# Side-chain swaps in a minibinder against TerB

The starting design was a 92-residue minibinder directed at the tellurite resistance protein TerB from Bacteroidota.

Target sequence: MAVLNQMKLLISLAQIDGKVAEREQYYILNIGRANGFYPDEITPLFDQRHELIVPENLTNDQKFNYIFSLVQLMKIDERMYKEEMMFCSQIAIKLGYDQQVMFDLLLQVKVGNMSESEMTELKNKTDKYLSTQA

Starting binder sequence: NRHLVRRAKELAEEILEKAIQIRDISPGDEEAKQLIPPLLVDGFYLDFDAKYIYKEGGDSEESEKELKEIIKDLKKLKKEVKKILEEKRREQ

Here is the predicted structure of the unmutated complex.
Amino acid sequence: MAVLNQMKLLISLAQIDGKVAEREQYYILNIGRANGFYPDEITPLFDQRHELIVPENLTNDQKFNYIFSLVQLMKIDERMYKEEMMFCSQIAIKLGYDQQVMFDLLLQVKVGNMSESEMTELKNKTDKYLSTQA
Amino acid sequence: NRHLVRRAKELAEEILEKAIQIRDISPGDEEAKQLIPPLLVDGFYLDFDAKYIYKEGGDSEESEKELKEIIKDLKKLKKEVKKILEEKRREQ
């Protein structure tokens, strides 16, 4: 359920400027495959509108997977739209992060390979936005 | 033109750094919560647009003009965020 909902959020992000582009479809399909979904289970979702639900019982690891994937998807495209940044900021807030987390991630997330140490350090920094008191 | 793209990124980083300082010195400030996010969105949009312009036009004169306009706009945003930061420091 958590990964299926993550993919629906990613599809909704990709749909902001119309159709889900091929690079974005490939990215989302790879997430699904890594989590036991076959392409024929995911492909029909690209042409559907999805209700935007952020689950309330996510672990910090799951929250990080959500926000990291959203930011990485934004950076796959050659163009970025203000509506995409607003969407990701809203999702970050619903996940419990301070709203500035998305902008910090835009600076640090790489489209290419990130080492395990880079990912661990990034998660640790990102988790600090959850521990910030109101 | 690579130096202009690098400068745009540096400016966006400076805008974010100032926004974090504002949050840190004035936590829970409702005015800042309304004013700062649009400035961050505009700044990061301009930074990303700079990368796109350079990817499309490289060192062309047309791209140089567009990149210089982006730098000008980013400097205006930085000044606006700096002004907010100075105001919040005075309220300390």

No experiment stands behind the structures or binding outcomes described here; all were computed.

Two binder helices met the target. On helix 1, Glu13 lay against target Leu107, Leu16 against Phe103 and Asp104, and Ile20 against Gln100, while Arg23 formed a salt bridge with Asp98.

On helix 2, Leu40, Val41 and Phe44 gathered around target Phe103, in a hydrophobic patch that included Met85, Leu106 and Leu107. Binder Tyr45, Phe48 and Tyr52 covered target Lys75, Glu78, Arg79, Met80 and Lys82. Binder Asp42 and Lys55 formed salt bridges with target Lys82 and Glu78, respectively, and binder Glu56 sat near the like charge of Glu78.

Each variant made one swap in the template, meaning the best design up to that point.

## Phenylalanine in place of Pro37

As a result of phenylalanine in place of Pro37, much predicted affinity was lost. The proline, on helix 2, had only grazed target Gln99 and Phe103. The variant could not be placed reliably on the target, so its contacts offered no explanation. The swap was dropped.

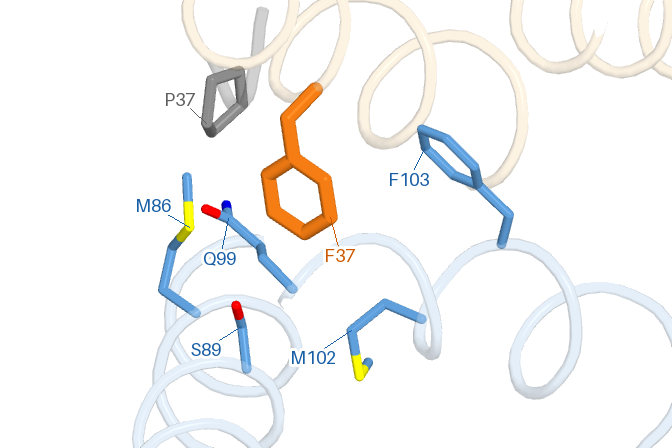
Phenylalanine (orange) in place of Pro37 (gray), with target Met86, Ser89, Gln99, Met102 and Phe103 in blue. Only one of the repeated predictions is pictured each time, with dashes for its possible hydrogen bonds; a bond that most other predictions lack is treated as absent in the text.

## Methionine in place of Ala19

Methionine in place of Ala19 was predicted to be a severe impairment. The helix 1 alanine had made light contact with target Gln100, and the variant had no dependable binding mode. A long side chain may not have fitted where a methyl group did. Alanine stayed.

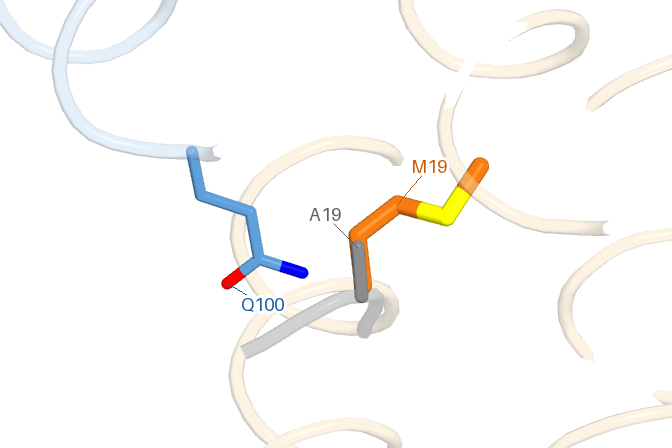
Methionine in place of Ala19, overlaid on the template's pose beside target Gln100.

## Tyrosine in place of Asp42

With tyrosine in place of Asp42, modelled binding weakened sharply. A neutral ring could not reproduce the salt bridge from helix 2 to target Lys82, and no convincing complex emerged. This swap alone could not separate lost charge from added bulk. Aspartate was retained.

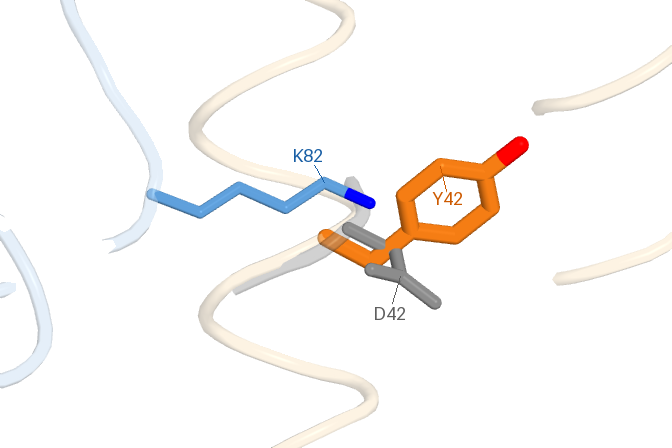
Tyrosine in place of Asp42, overlaid on the template's pose beside target Lys82.

## Threonine in place of Ala19

Threonine in place of Ala19 rendered the binder far less potent in the prediction. Alanine's faint contact with target Gln100 gave way to an uncertain pose. Threonine branches next to the backbone and suits helices less well, so crowding or helix strain was plausible. The template stood.

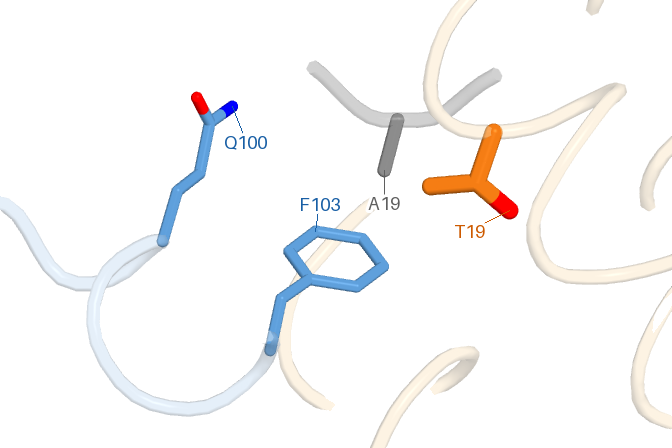
Threonine in place of Ala19, near target Gln100 and Phe103.

## Lysine in place of Pro37

Carrying lysine in place of Pro37, the binder was expected to bind far worse than the template. Proline had skimmed target Gln99 and Phe103, whereas this variant found no clear placement. A charge may have been unwelcome beside the hydrophobic patch. Lysine was set aside.

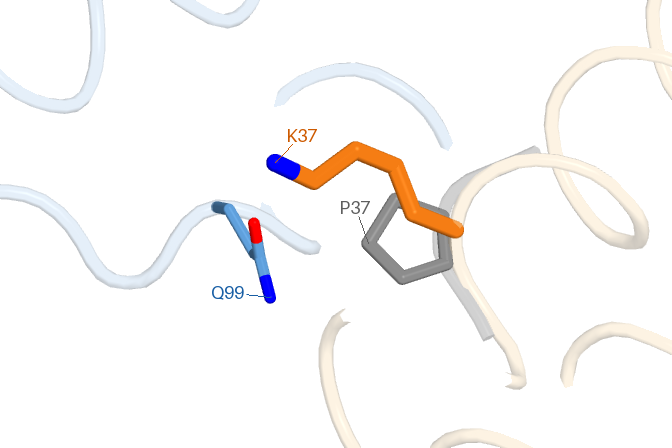
Lysine in place of Pro37, superimposed on the template's pose near target Gln99.

## Asparagine in place of Leu16

Asparagine in place of Leu16 greatly weakened predicted binding. Leucine had rested against target Phe103 and Asp104, and without it the docking was unreliable. A short polar amide probably could not supply the hydrophobic cover that helix 1 had given that aromatic ring. Leucine remained.

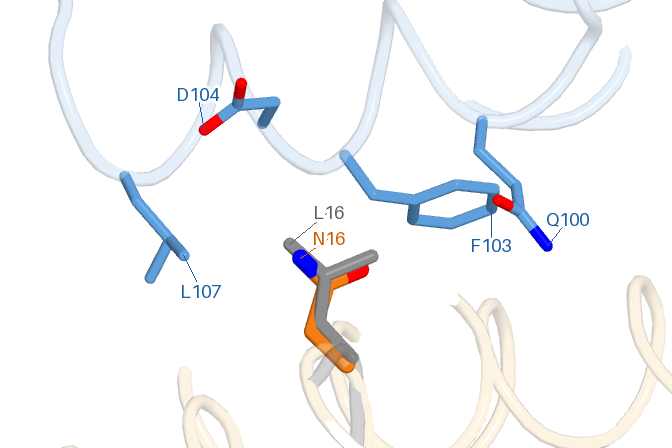
Asparagine in place of Leu16, superimposed on the template's pose with target Gln100, Phe103, Asp104 and Leu107.

## Isoleucine in place of Leu40

As a result of isoleucine in place of Leu40, computed affinity fell steeply. Leucine had reached from helix 2 to target Phe103, but the variant gave no trustworthy complex. The two residues are the same size, which suggested that shape mattered. The swap was discarded.

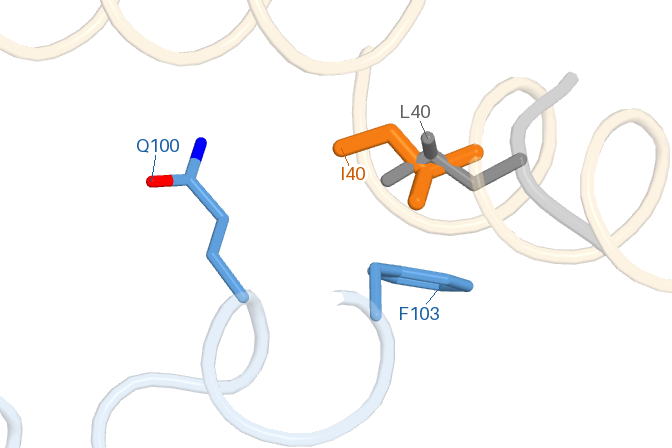
Isoleucine in place of Leu40, beside target Gln100 and Phe103.

## Valine in place of Leu40

Valine in place of Leu40 was a major impairment in the prediction. No well-defined pose replaced the one in which leucine met target Phe103. Valine is shorter and, like isoleucine, branches early, so it may have missed the ring. Leucine was kept.

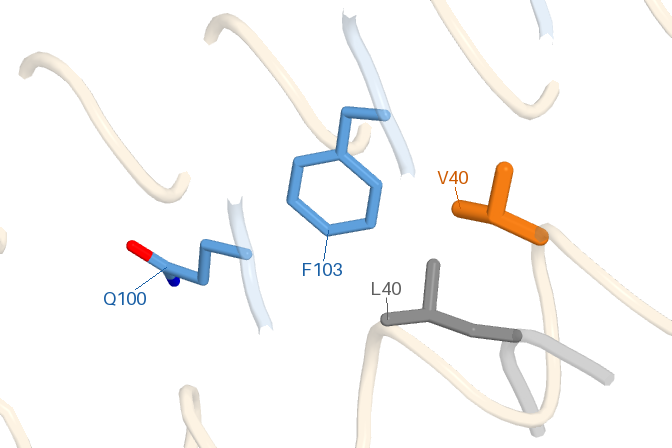
Valine in place of Leu40, with target Gln100 and Phe103.

## Methionine in place of Leu40

With methionine in place of Leu40, predicted binding weakened greatly, and the pose was again uncertain. Methionine is unbranched and comfortable in helices, so early branching could not explain all three losses. The site beside target Phe103 seemed to prefer leucine's particular shape, which the template retained.

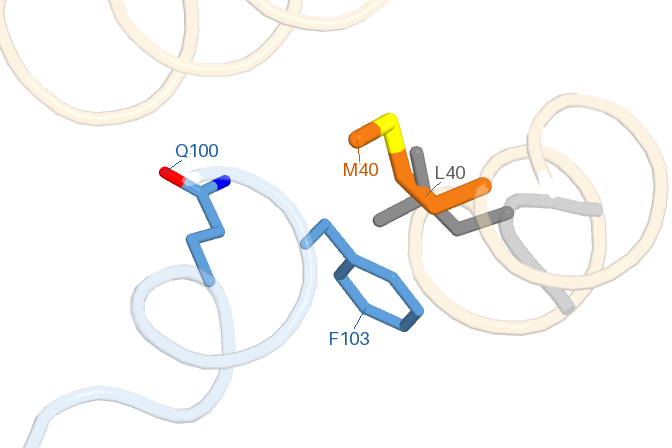
Methionine in place of Leu40, near target Gln100 and Phe103.

## Asparagine in place of Ile20

Asparagine in place of Ile20 rendered the binder more potent in the prediction. Isoleucine had pressed from helix 1 against target Gln100, while asparagine only brushed Gln100 and Tyr129. A smaller, polar side chain may have suited these polar neighbors better. This variant became the template.

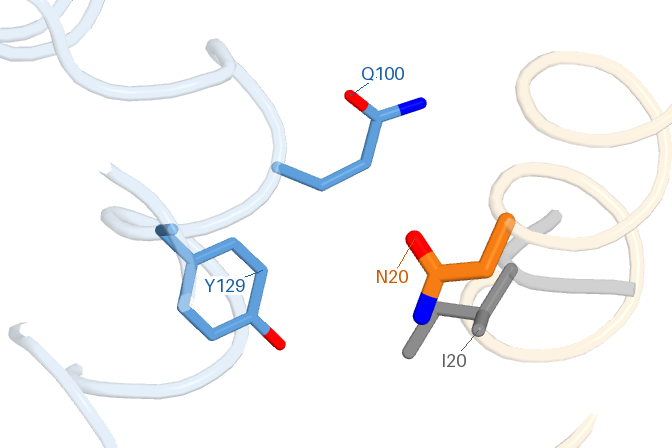
Asparagine in place of Ile20, beside target Gln100 and Tyr129.

## Leucine in place of Ala19

Carrying leucine in place of Ala19, the binder was predicted to bind far worse than the new template. Alanine had sat lightly against target Gln100, and the variant could not be positioned with confidence. Because leucine favors helices, size was the likeliest common cause of the three losses here. Alanine stayed.

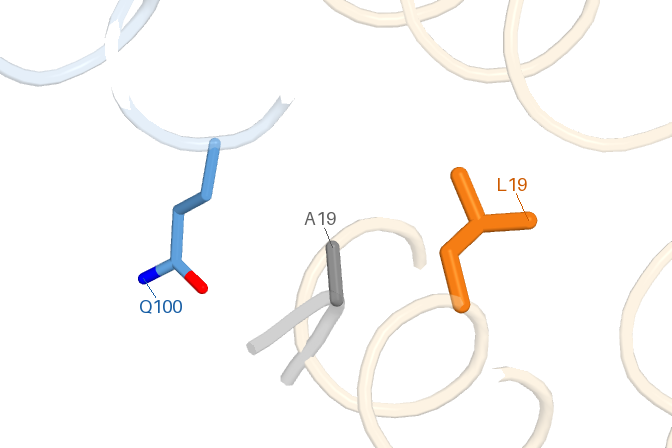
Leucine in place of Ala19, next to target Gln100.

## Tyrosine in place of Phe44

Tyrosine in place of Phe44 greatly weakened modelled binding. The helix 2 ring kept target Leu106 but traded Phe103 and Leu107 for Met80 and Met85. Binder Val41 and Asp42 both lost their hold on target Lys82, and binder Glu13 left Leu107.

Binder Ala12 now met target Leu107, and binder Glu13 and Asn20 gained hydrogen bonds to target Gln108 and Gln100, respectively, but these did not compensate. The added hydroxyl probably suited the hydrophobic patch poorly. Phenylalanine was retained.

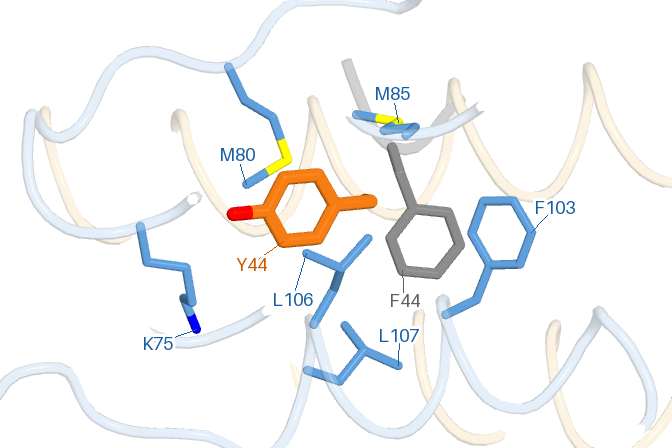
Tyrosine in place of Phe44, among target Lys75, Met80, Met85, Phe103, Leu106 and Leu107.

## Phenylalanine in place of Pro37, with Asn20 present

As a result of phenylalanine in place of Pro37, much predicted affinity was gained. Where proline had grazed target Gln99 and Phe103, the ring lay against both and also reached Met86 and Ser89, probably extending the hydrophobic interface. Binder Ala19 gained a backbone hydrogen bond to target Gln100, and binder Lys33 and Leu40 settled against Gln99 and Gln100, respectively.

The same swap had fared badly in the starting design, which differed only at position 20. Its value therefore depended on that residue, perhaps because asparagine allowed a closer approach. The variant became the template, carrying Asn20 and Phe37.

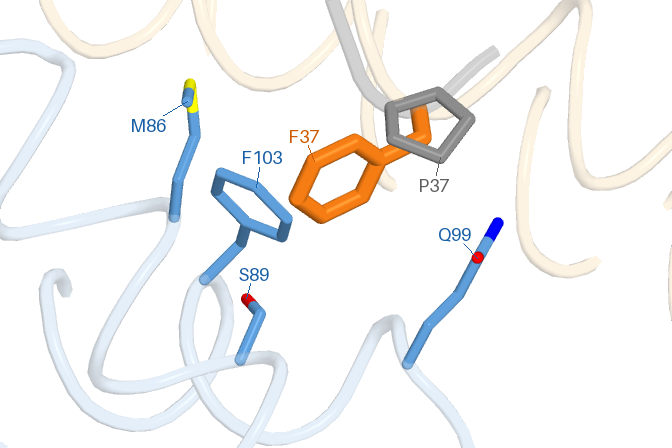
Phenylalanine in place of Pro37, with target Met86, Ser89, Gln99 and Phe103.

## Leucine in place of Val41

Leucine in place of Val41 was computed to be a large impairment. This helix 2 position kept target Phe103 but exchanged Lys82 for Met85 and Met86. Binder Glu13 lost target Leu107, and binder Leu16 lost Gln100 and Asp104, suggesting that the extra bulk levered helix 1 away. Valine remained.

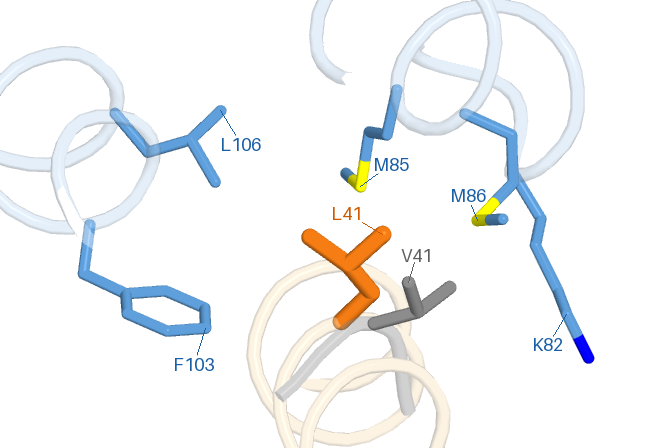
Leucine in place of Val41, among target Lys82, Met85, Met86, Phe103 and Leu106.

## Phenylalanine in place of Tyr45

With phenylalanine in place of Tyr45, predicted binding weakened sharply. The helix 2 tyrosine had leaned on target Met80 and Lys82, and removing its hydroxyl left no credible pose. The contacts did not reveal why that group mattered so much. Tyrosine was kept.

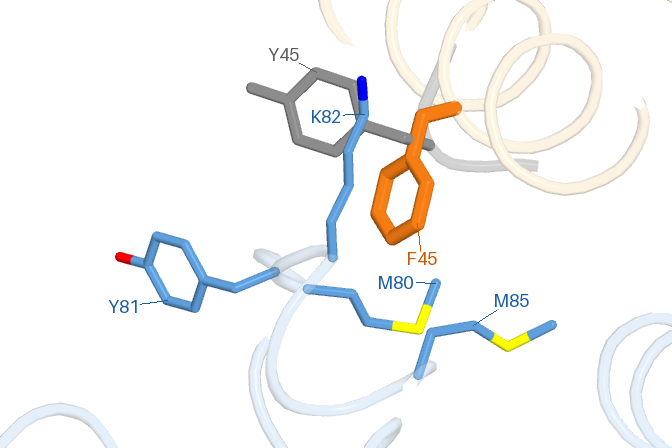
Phenylalanine in place of Tyr45, near target Met80, Tyr81, Lys82 and Met85.

## Tyrosine in place of Asp47

Tyrosine in place of Asp47 was predicted to render the binder more potent. The helix 2 aspartate had no consistent partner on the target, whereas tyrosine just reached Leu107. Binder Leu40 meanwhile lost target Gln100. So faint a new contact explained little, though removing a charge beside the hydrophobic patch may have helped. Tyr47 joined Asn20 and Phe37 in the template.

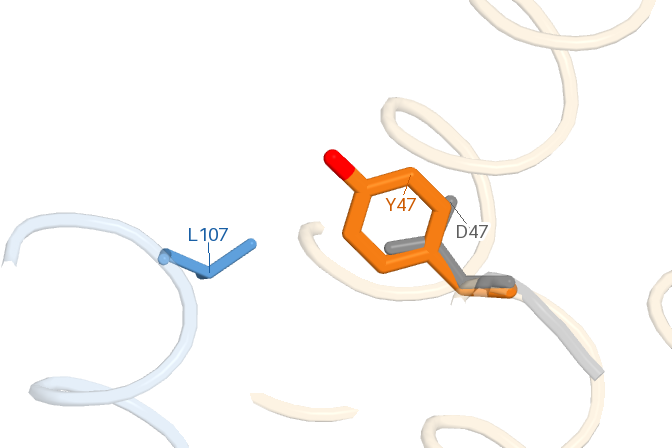
Tyrosine in place of Asp47, beside target Leu107.

## Tyrosine in place of Phe44, with Phe37 and Tyr47 present

Carrying tyrosine in place of Phe44, the binder was expected to bind worse than the template. This time the ring kept its partners, target Met85, Phe103, Leu106 and Leu107. Binder Tyr47 closed in on Leu107 as binder Lys9 lost contact with it. The cost of burying a hydroxyl among nonpolar groups would fit both results at this position. Phenylalanine stayed.

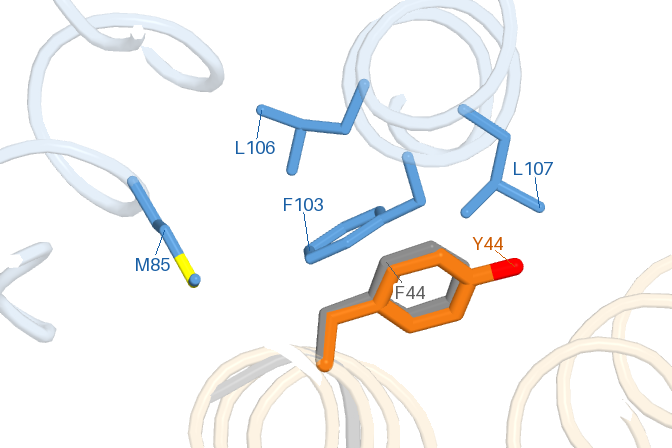
Tyrosine in place of Phe44, with target Met85, Phe103, Leu106 and Leu107.

## Glutamate in place of Val41

Glutamate in place of Val41 weakened computed binding. Valine had touched target Lys82 and Phe103, whereas glutamate lay against Met85 and formed no salt bridge with the lysine. Binder Leu40 regained target Gln100, while binder Tyr52 and Glu56 parted from Glu78. As with leucine, a longer side chain seemed to fit poorly, and this one also brought charge to a hydrophobic surface. Valine was retained.

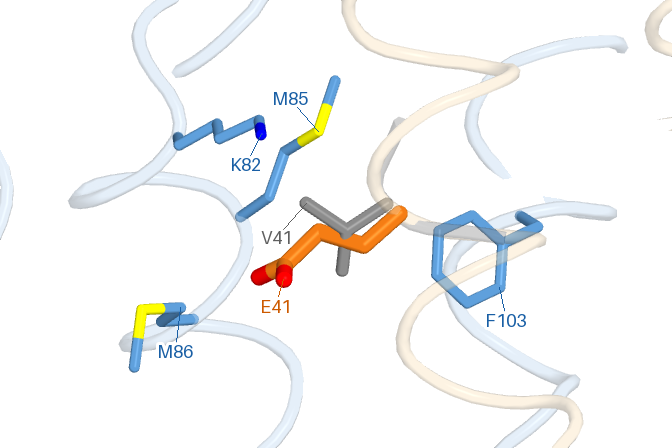
Glutamate in place of Val41, near target Lys82, Met85, Met86 and Phe103.

## Glycine in place of Asp42

As a result of glycine in place of Asp42, predicted affinity was neither appreciably gained nor lost. The salt bridge to target Lys82 dwindled to a faint touch. Target Glu78 lost its contact with binder Tyr52 but was also freed from the nearby charge of binder Glu56. The bridge thus appeared dispensable, making bulk the likelier reason for tyrosine's earlier loss here. The template was unchanged.

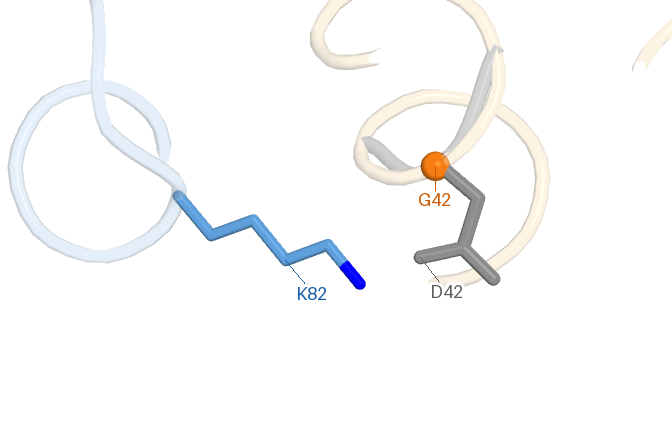
Glycine in place of Asp42, next to target Lys82.

## The best design

The last template carried asparagine in place of Ile20, phenylalanine in place of Pro37 and tyrosine in place of Asp47. It was predicted to bind far better than the starting design, and its interface was modelled with confidence.

Final binder sequence: NRHLVRRAKELAEEILEKANQIRDISPGDEEAKQLIFPLLVDGFYLYFDAKYIYKEGGDSEESEKELKEIIKDLKKLKKEVKKILEEKRREQ

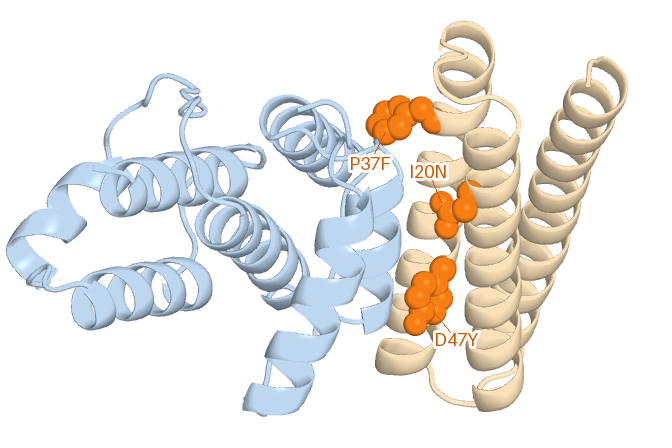
The final complex, with the target pale blue, the binder pale orange and its Asn20, Phe37 and Tyr47 side chains as orange spheres.

## What TerB wants from a binder

The predictions favored a closely fitted hydrophobic cluster around target Phe103, built from binder Leu16, Phe37, Leu40, Val41 and Phe44. Even conservative swaps were penalized at positions 40, 41 and 44. Phenylalanine at 37 helped only once the small, polar asparagine occupied position 20, so a swap rejected on one template could merit another try on a later one.

Around that cluster, the predictions favored a tiny alanine at binder position 19, tyrosine with its hydroxyl at 45, and tyrosine over aspartate at 47. Binder Phe48 and Tyr52 covered the target surface from Lys75 to Met80, and binder Arg23, Asp49 and Lys55 paired with target Asp98, Arg79 and Glu78, respectively, although no swap tested those positions. The salt bridge from binder Asp42 appeared optional.

The changes to avoid, according to the predictions, were added bulk at binder positions 19, 41 and 42, a different shape at 40, and polar or charged groups at 16, 37, 41 and 44.